Fitting a nanobody to a helical patch on a NIPSNAP protein

How can a binder grip a surface where greasy and charged side chains lie side by side? Nonpolar groups favor burial, while buried charges need partners to replace the water they lose. A mostly helical site on the target, a NIPSNAP protein from Roseobacteraceae, poses this problem for a nanobody. All structures here are computed, and every verdict on binding is a prediction from a modelled interface, not a measurement.

Target sequence: MISCTVRYEIDPDKLPEFEIYAKAWLHLVVKLGGIHHGYHMPHEGPNDIAYCHFSFASLADYEAYRAKMWDDPECLRAYEHAKATKCIRRYDRSFTKPMFNGATVDELGL

Starting nanobody: QVQLVESGGGLVQAGGSLRLSCAASGFLDGIRFINWFRRAPGKEREFVAAIRWSKGSTFYTDSVQGRFTISRDHAKNTVSLQMNSLRPEDTAVYYCAAWWMRGDDLSTYWGQGTRVTVSA

Backbone model:
Amino acid sequence: MISCTVRYEIDPDKLPEFEIYAKAWLHLVVKLGGIHHGYHMPHEGPNDIAYCHFSFASLADYEAYRAKMWDDPECLRAYEHAKATKCIRRYDRSFTKPMFNGATVDELGL
Amino acid sequence: QVQLVESGGGLVQAGGSLRLSCAASGFLDGIRFINWFRRAPGKEREFVAAIRWSKGSTFYTDSVQGRFTISRDHAKNTVSLQMNSLRPEDTAVYYCAAWWMRGDDLSTYWGQGTRVTVSA
Repeated sequence: MISCTVRYEIDPDKLPEFEIYAKAWLHLVVKLGGIHHGYHMPHEGPNDIAYCHFSFASLADYEAYRAKMWDDPECLRAYEHAKATKCIRRYDRSFTKPMFNGATVDELGL
Repeated sequence: QVQLVESGGGLVQAGGSLRLSCAASGFLDGIRFINWFRRAPGKEREFVAAIRWSKGSTFYTDSVQGRFTISRDHAKNTVSLQMNSLRPEDTAVYYCAAWWMRGDDLSTYWGQGTRVTVSA
């Protein structure tokens, strides 16, 4: 399993627009074969930094997901929305491996 | 780099039909989808339908599924929206939009809009 973290620099005056974008991707990652772990909005600290986390079985499956999203009109609509509203100023992606392949406490017998 | 010209808007009674047309010109090789969007008075622009430019597969928002049909004439570079069983809530300005891709960069080209009014 491979996990992706996206760090967003958002416009804090455009949170409703970012929420529309985030709701779309909560569904679209799953539609295209991933697991979405949710969005984390700023609280104590910078008011313009948000995170999301999602996973795929492998980097190969992530690569297939990226190809599918550019050919999916729902994904293009979400991308165009973010471009048009400028609710996201900048983003970057990081890939990590979940410890114990993402096993739960129950699966580990703890 | 892409120009879109809509036509076919007008006034129609509820239950009636209307056909919108979108003529595309310019550098069309980068087009992935041609879309229809609409903006009702006092509302934000919403997606209506899309057609994949190369293969012709179609996509619709739920509220128009089964009533609206998007189609293309690839030889004439024209996309049409056949709107049947029209309702007063379909009243809006309808916009044609092209999603044009160069590498990983999406450009959106908009038409001027054509007004559709559906009377009760």

Numbering runs sequentially along each chain, without an antibody scheme, and CDR1 to CDR3 are the binder's variable loops. Each trial edits the baseline, the best design so far, and is compared with it.

Trial 1. What does D29G do in CDR1?

Result: Predicted affinity is about the same, and the edit is not kept. Neither the binder's Asp29 nor the glycine replacing it makes steady contact with the target.

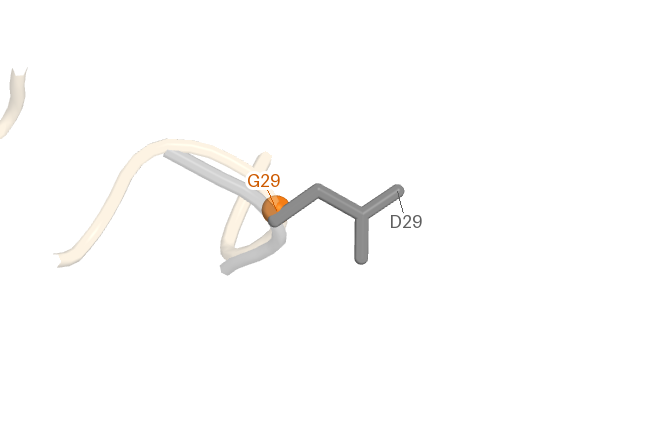
The D29G site, with the old side chain gray and the new one orange; target residues, blue in close-ups, are too distant to appear. These views use one predicted model apiece and draw its polar contacts as dashes; only those that persist from model to model count as bonds in the text.

Trial 2. How do F33L in CDR1 and D104L in CDR3 fare together?

Result: They bring a large predicted loss, and both are dropped. In the baseline, the binder's Phe33 rests against target Asp71, Pro73 and Leu76, while its Asp104 only grazes target Trp70 and Tyr79. The variant cannot be placed reliably on the target. Losing the broad aromatic ring is a plausible cause, but the two edits cannot be separated.

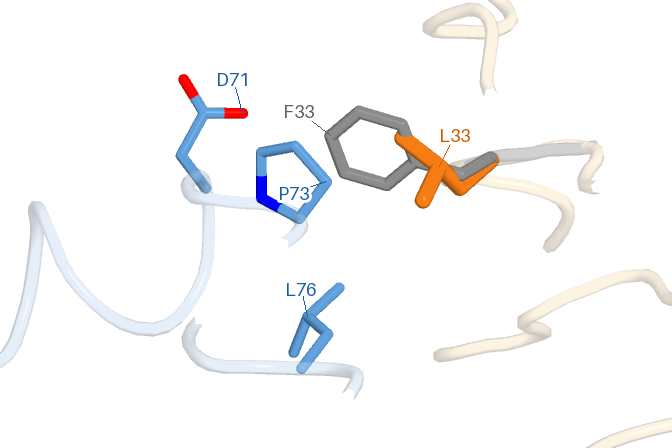
F33L overlaid on the baseline pose, with target Asp71, Pro73 and Leu76.

Trial 3. What follows from T108V in CDR3?

Result: The edit is expected to reduce affinity, so threonine stays. The binder's Thr108 lies against target Glu80, whereas the valine variant has no dependable placement. Valine has a similar shape but a methyl in place of the hydroxyl, which suggests that a polar group suits this acidic neighbor.

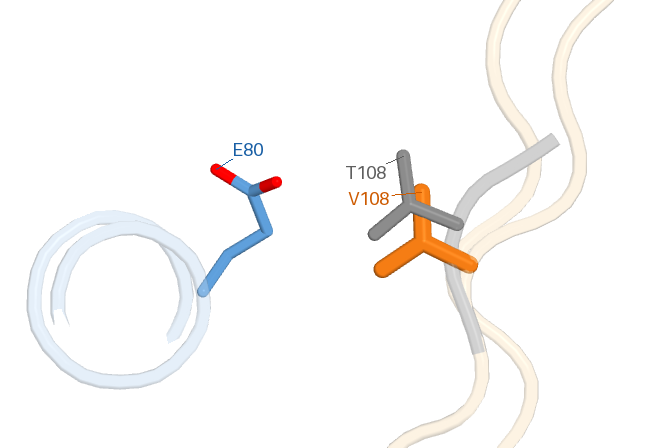
T108V beside target Glu80.

Trial 4. What is the effect of M101L in CDR3?

Result: This is a predicted gain, and Leu101 enters the baseline. Both side chains lean on target Trp70, so the contacts alone do not explain the difference. Leucine, being less flexible, may give up less freedom when it settles against the ring.

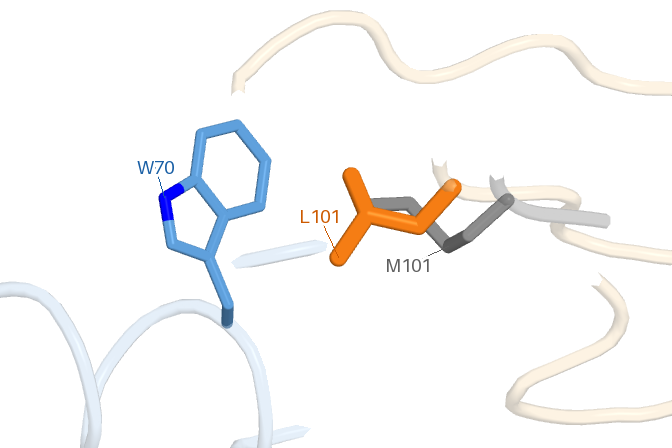
M101L beside target Trp70.

Trial 5. What happens with F33R in CDR1 plus R52K in CDR2?

Result: The pair is expected to reduce affinity sharply and is discarded. The binder's Phe33 covers target Asp71, Pro73 and Leu76, and its Arg52 holds Asp71 through a salt bridge and a hydrogen bond to the backbone. No reliable binding arrangement emerges after the edits. A charge may be unwelcome over the nonpolar patch, or lysine may fail to reproduce arginine's double hold.

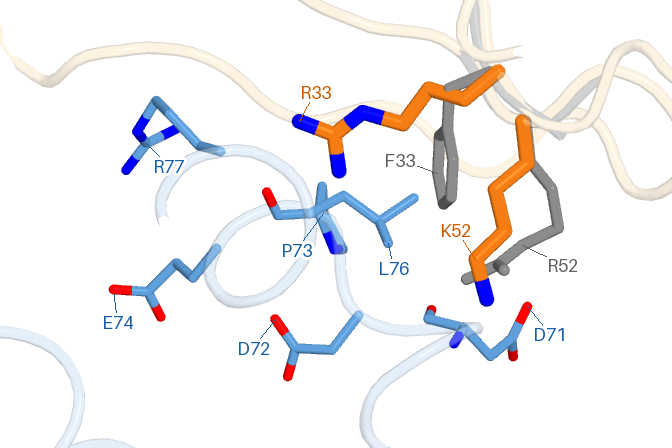
F33R and R52K overlaid on the baseline pose, with target Asp71 through Glu74, Leu76 and Arg77.

Trial 6. How does the design respond to W99F in CDR3?

Result: A predicted gain makes this the new baseline. The binder's Trp99 touches target Pro73, Leu76 and Arg77, while Phe99 touches Leu76, Arg77 and Glu80. Elsewhere, binder Phe33 picks up target Asp72, and the framework's Phe37 meets target Arg77. The smaller ring may let the surrounding surfaces sit closer.

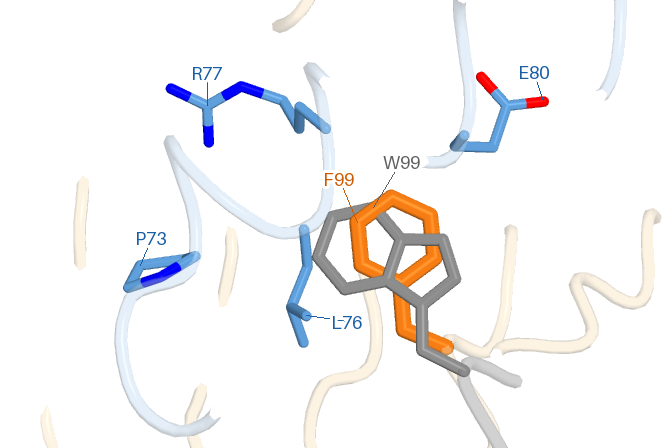
W99F among target Pro73, Leu76, Arg77 and Glu80.

Trial 7. What comes of combining F99M and L106E in CDR3?

Result: The predicted loss is large, and neither edit is kept. In the baseline, Phe99 meets target Leu76, Arg77 and Glu80. Binder Leu106 lies on target Leu76, Tyr79 and Glu80, with its backbone hydrogen-bonded to Lys83. The variant's position is uncertain. Removing the flat ring could hurt, as could putting a negative charge beside Glu80.

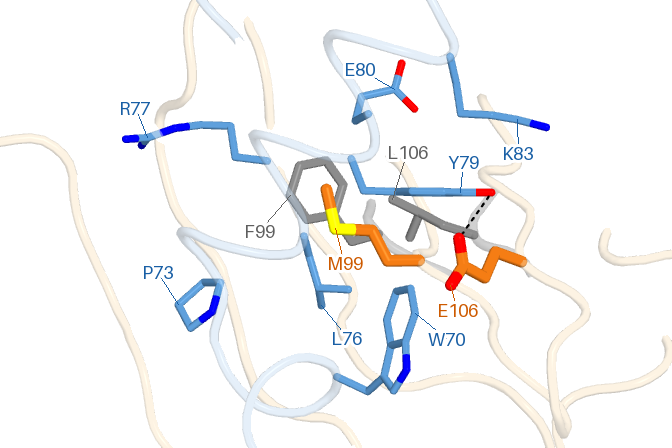
F99M and L106E with target Trp70, Pro73, Leu76, Arg77, Tyr79, Glu80 and Lys83.

Trial 8. What does the acidic edit G103D do in CDR3?

Result: Expected affinity holds about level, and glycine stays. The binder's Gly103 only brushes target Trp70, and aspartate finds no lasting partner.

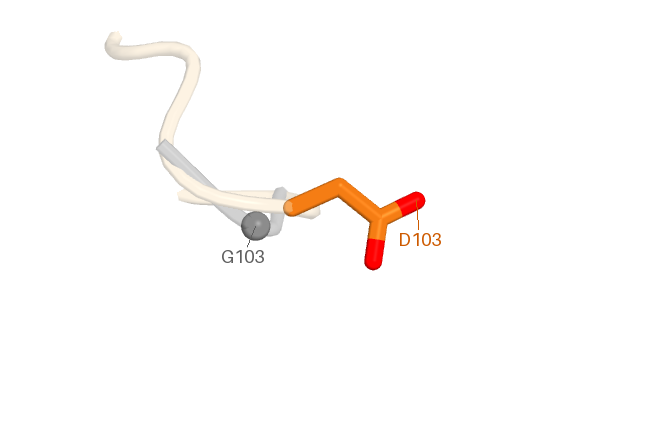
G103D, with no target residue near enough to draw.

Trial 9. What about an aromatic ring there, G103Y?

Result: The prediction is essentially unchanged, so the baseline stands. Despite its reach, tyrosine does not turn the glancing approach to target Trp70 into a steady contact.

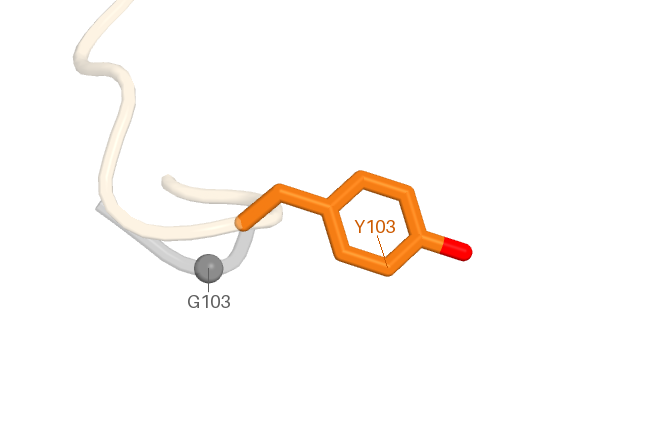
G103Y, with no target residue in range.

Trial 10. And an aliphatic side chain, G103L?

Result: This edit is predicted to be neutral and is not carried forward. Leucine also makes no persistent contact. The similar outcomes for such different chemistries suggest that a side chain here points away from the target.

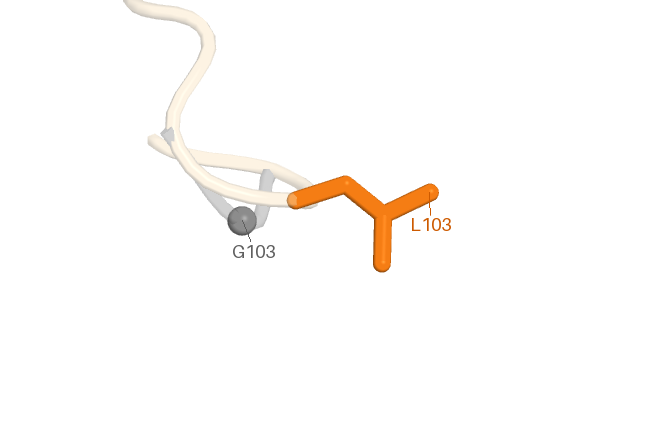
G103L, with no target residue close enough to show.

Trial 11. How do K55D in CDR2 and L101V in CDR3 fare together?

Result: They are expected to enhance affinity, and both join the baseline. Binder position 55 has no steady target contact before or after. Val101 keeps leucine's contact with target Trp70 and adds Leu76, while binder Arg52 now also presses against target Asp71. Valine's compact branch may fit better, but the charge reversal could contribute too, so the credit belongs to the pair.

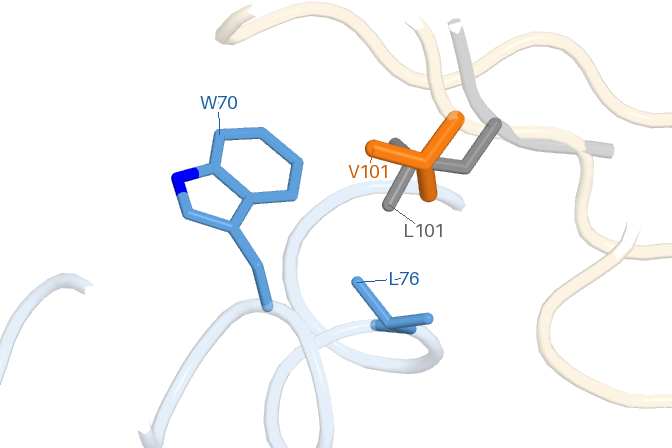
L101V beside target Trp70 and Leu76.

Trial 12. What follows from L106Q in CDR3?

Result: It gives a predicted loss, and leucine is retained. Glutamine preserves contact with target Leu76 and Tyr79 and the backbone hydrogen bond to Lys83, but no longer lies against Glu80. It adds a hydrogen bond to the Leu76 backbone, and further ones link binder Asp105 to target Tyr79 and binder Thr108 to target Glu80. These bonds may not repay the cost of stripping water from polar groups and losing leucine's nonpolar fit.

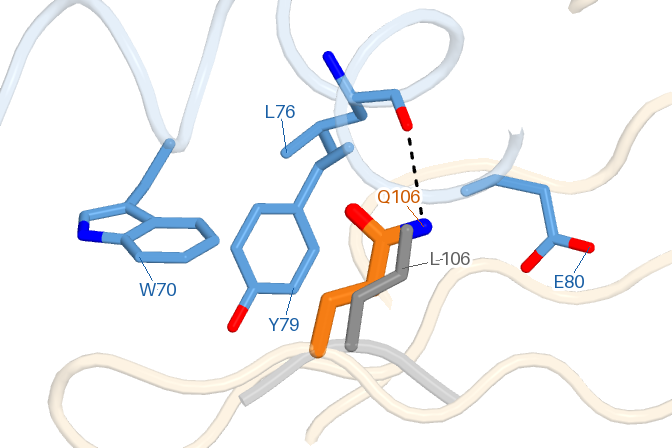
L106Q with target Trp70, Leu76, Tyr79 and Glu80.

Trial 13. What is the effect of F33P in CDR1?

Result: A large predicted loss leaves the baseline as it is. The binder's Phe33 spans target Asp71, Asp72, Pro73 and Leu76, and the proline variant yields no trustworthy complex. Together with the paired leucine and arginine edits, this points to a need for the ring, although proline may also distort the loop.

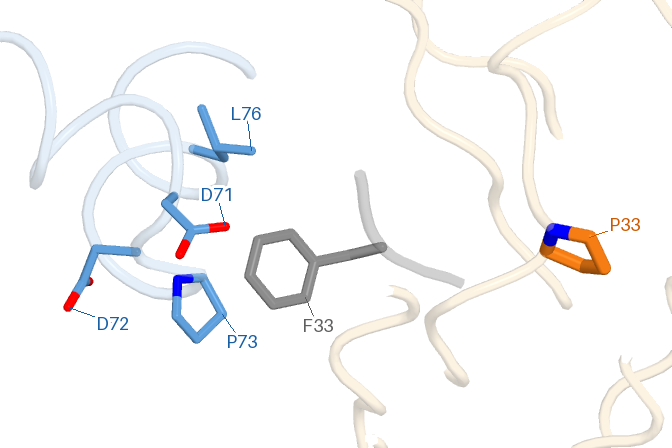
F33P overlaid on the baseline pose, with target Asp71, Asp72, Pro73 and Leu76.

Trial 14. How does the design respond to F99I in CDR3?

Result: The edit is expected to reduce affinity greatly and is dropped. The binder's Phe99 sits against target Leu76, Arg77 and Glu80, but with isoleucine the binder cannot be positioned with confidence. Nonpolar character alone seems insufficient: the variants here suggest a preference for a flat ring, with phenylalanine a better size than tryptophan.

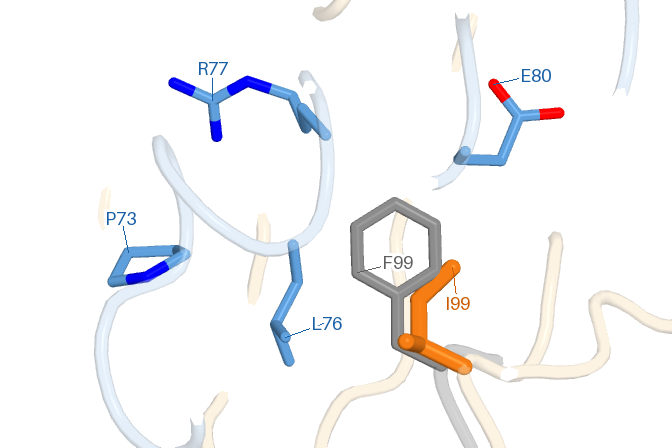
F99I among target Pro73, Leu76, Arg77 and Glu80.

Trial 15. What does A50Y do in CDR2?

Result: The outcome is a predicted loss, so alanine stays. The binder's Ala50 has no regular contact, while tyrosine reaches target Pro73. However, binder Phe37, Arg52 and Phe59 lose their packing against target Arg77, Asp71 and Pro73, respectively. The added bulk appears to displace its neighbors.

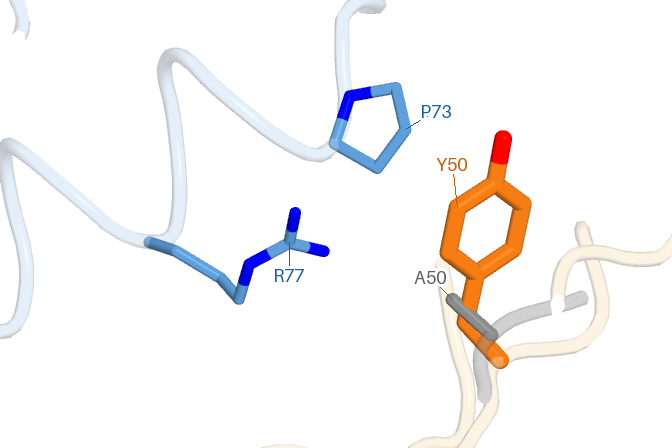
A50Y near target Pro73 and Arg77.

Trial 16. What happens with V101Y in CDR3?

Result: Tyrosine is expected to reduce affinity, and valine remains. The new ring still meets target Trp70 but misses Leu76, and the salt bridge from binder Asp104 to target Arg66 disappears. A large side chain may push this part of the loop out of place.

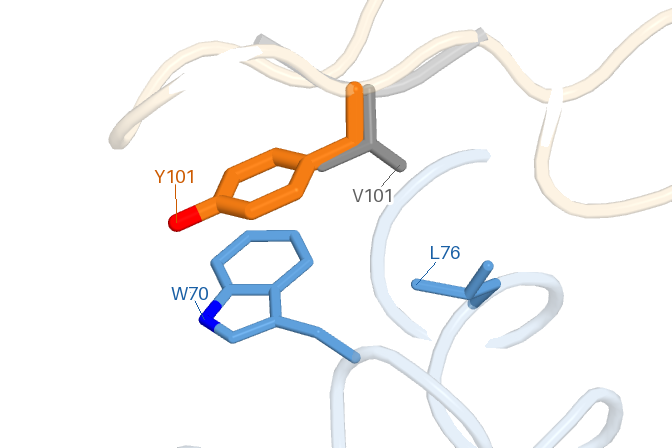
V101Y beside target Trp70 and Leu76.

Trial 17. What comes of I34M in CDR1?

Result: Predicted binding is much the same, and the edit is not adopted. Neither side chain at binder position 34 steadily engages the target.

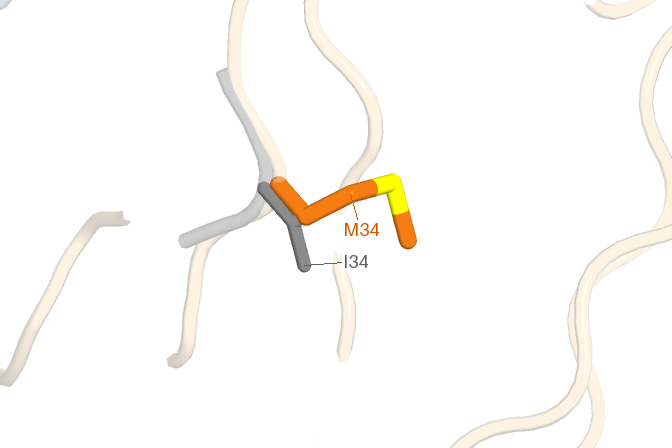
I34M, with no target residue near enough to draw.

The best design overall comes from trial 11 and carries K55D, W99F and M101V relative to the start. It shows a large predicted gain over the starting nanobody, with moderate confidence in its modelled interface.

Final nanobody: QVQLVESGGGLVQAGGSLRLSCAASGFLDGIRFINWFRRAPGKEREFVAAIRWSDGSTFYTDSVQGRFTISRDHAKNTVSLQMNSLRPEDTAVYYCAAFWVRGDDLSTYWGQGTRVTVSA

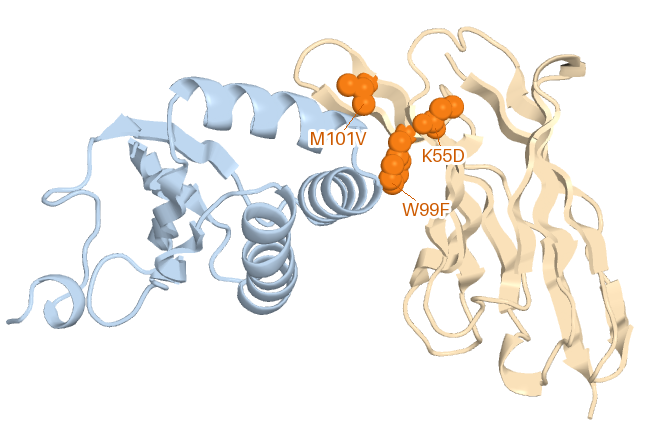
The final complex, with the target pale blue, the binder pale orange and the side chains that differ from the start as orange spheres.

For this target, the predictions favor a close-fitting nonpolar center. On the binder, that means phenylalanine at 33 over target Asp71 to Pro73 and Leu76, and phenylalanine at 99 against Leu76, Arg77 and Glu80. They also favor a compact aliphatic residue at binder position 101 beside target Trp70, and leucine at 106 along target Leu76, Tyr79 and Glu80. Binder Phe37 and Phe47 meet target Arg77, and binder Phe59 meets target Pro73, though no trial tests these rings.

Polar partners surround that center in the model. Binder Arg45, Arg52, Asp104 and Asp105 form salt bridges with target Glu80, Asp71, Arg66 and Lys83, respectively, and binder Arg32 hydrogen-bonds to the backbone of target Trp70. Their individual worth is not isolated, but threonine is favored over valine at binder position 108.

The predictions argue against removing the rings at binder positions 33 and 99, making 106 polar, or putting a residue as bulky as tyrosine at 50 or 101. The edits tried at 29, 34 and 103 matter little. A new contact is best judged together with the contacts it displaces.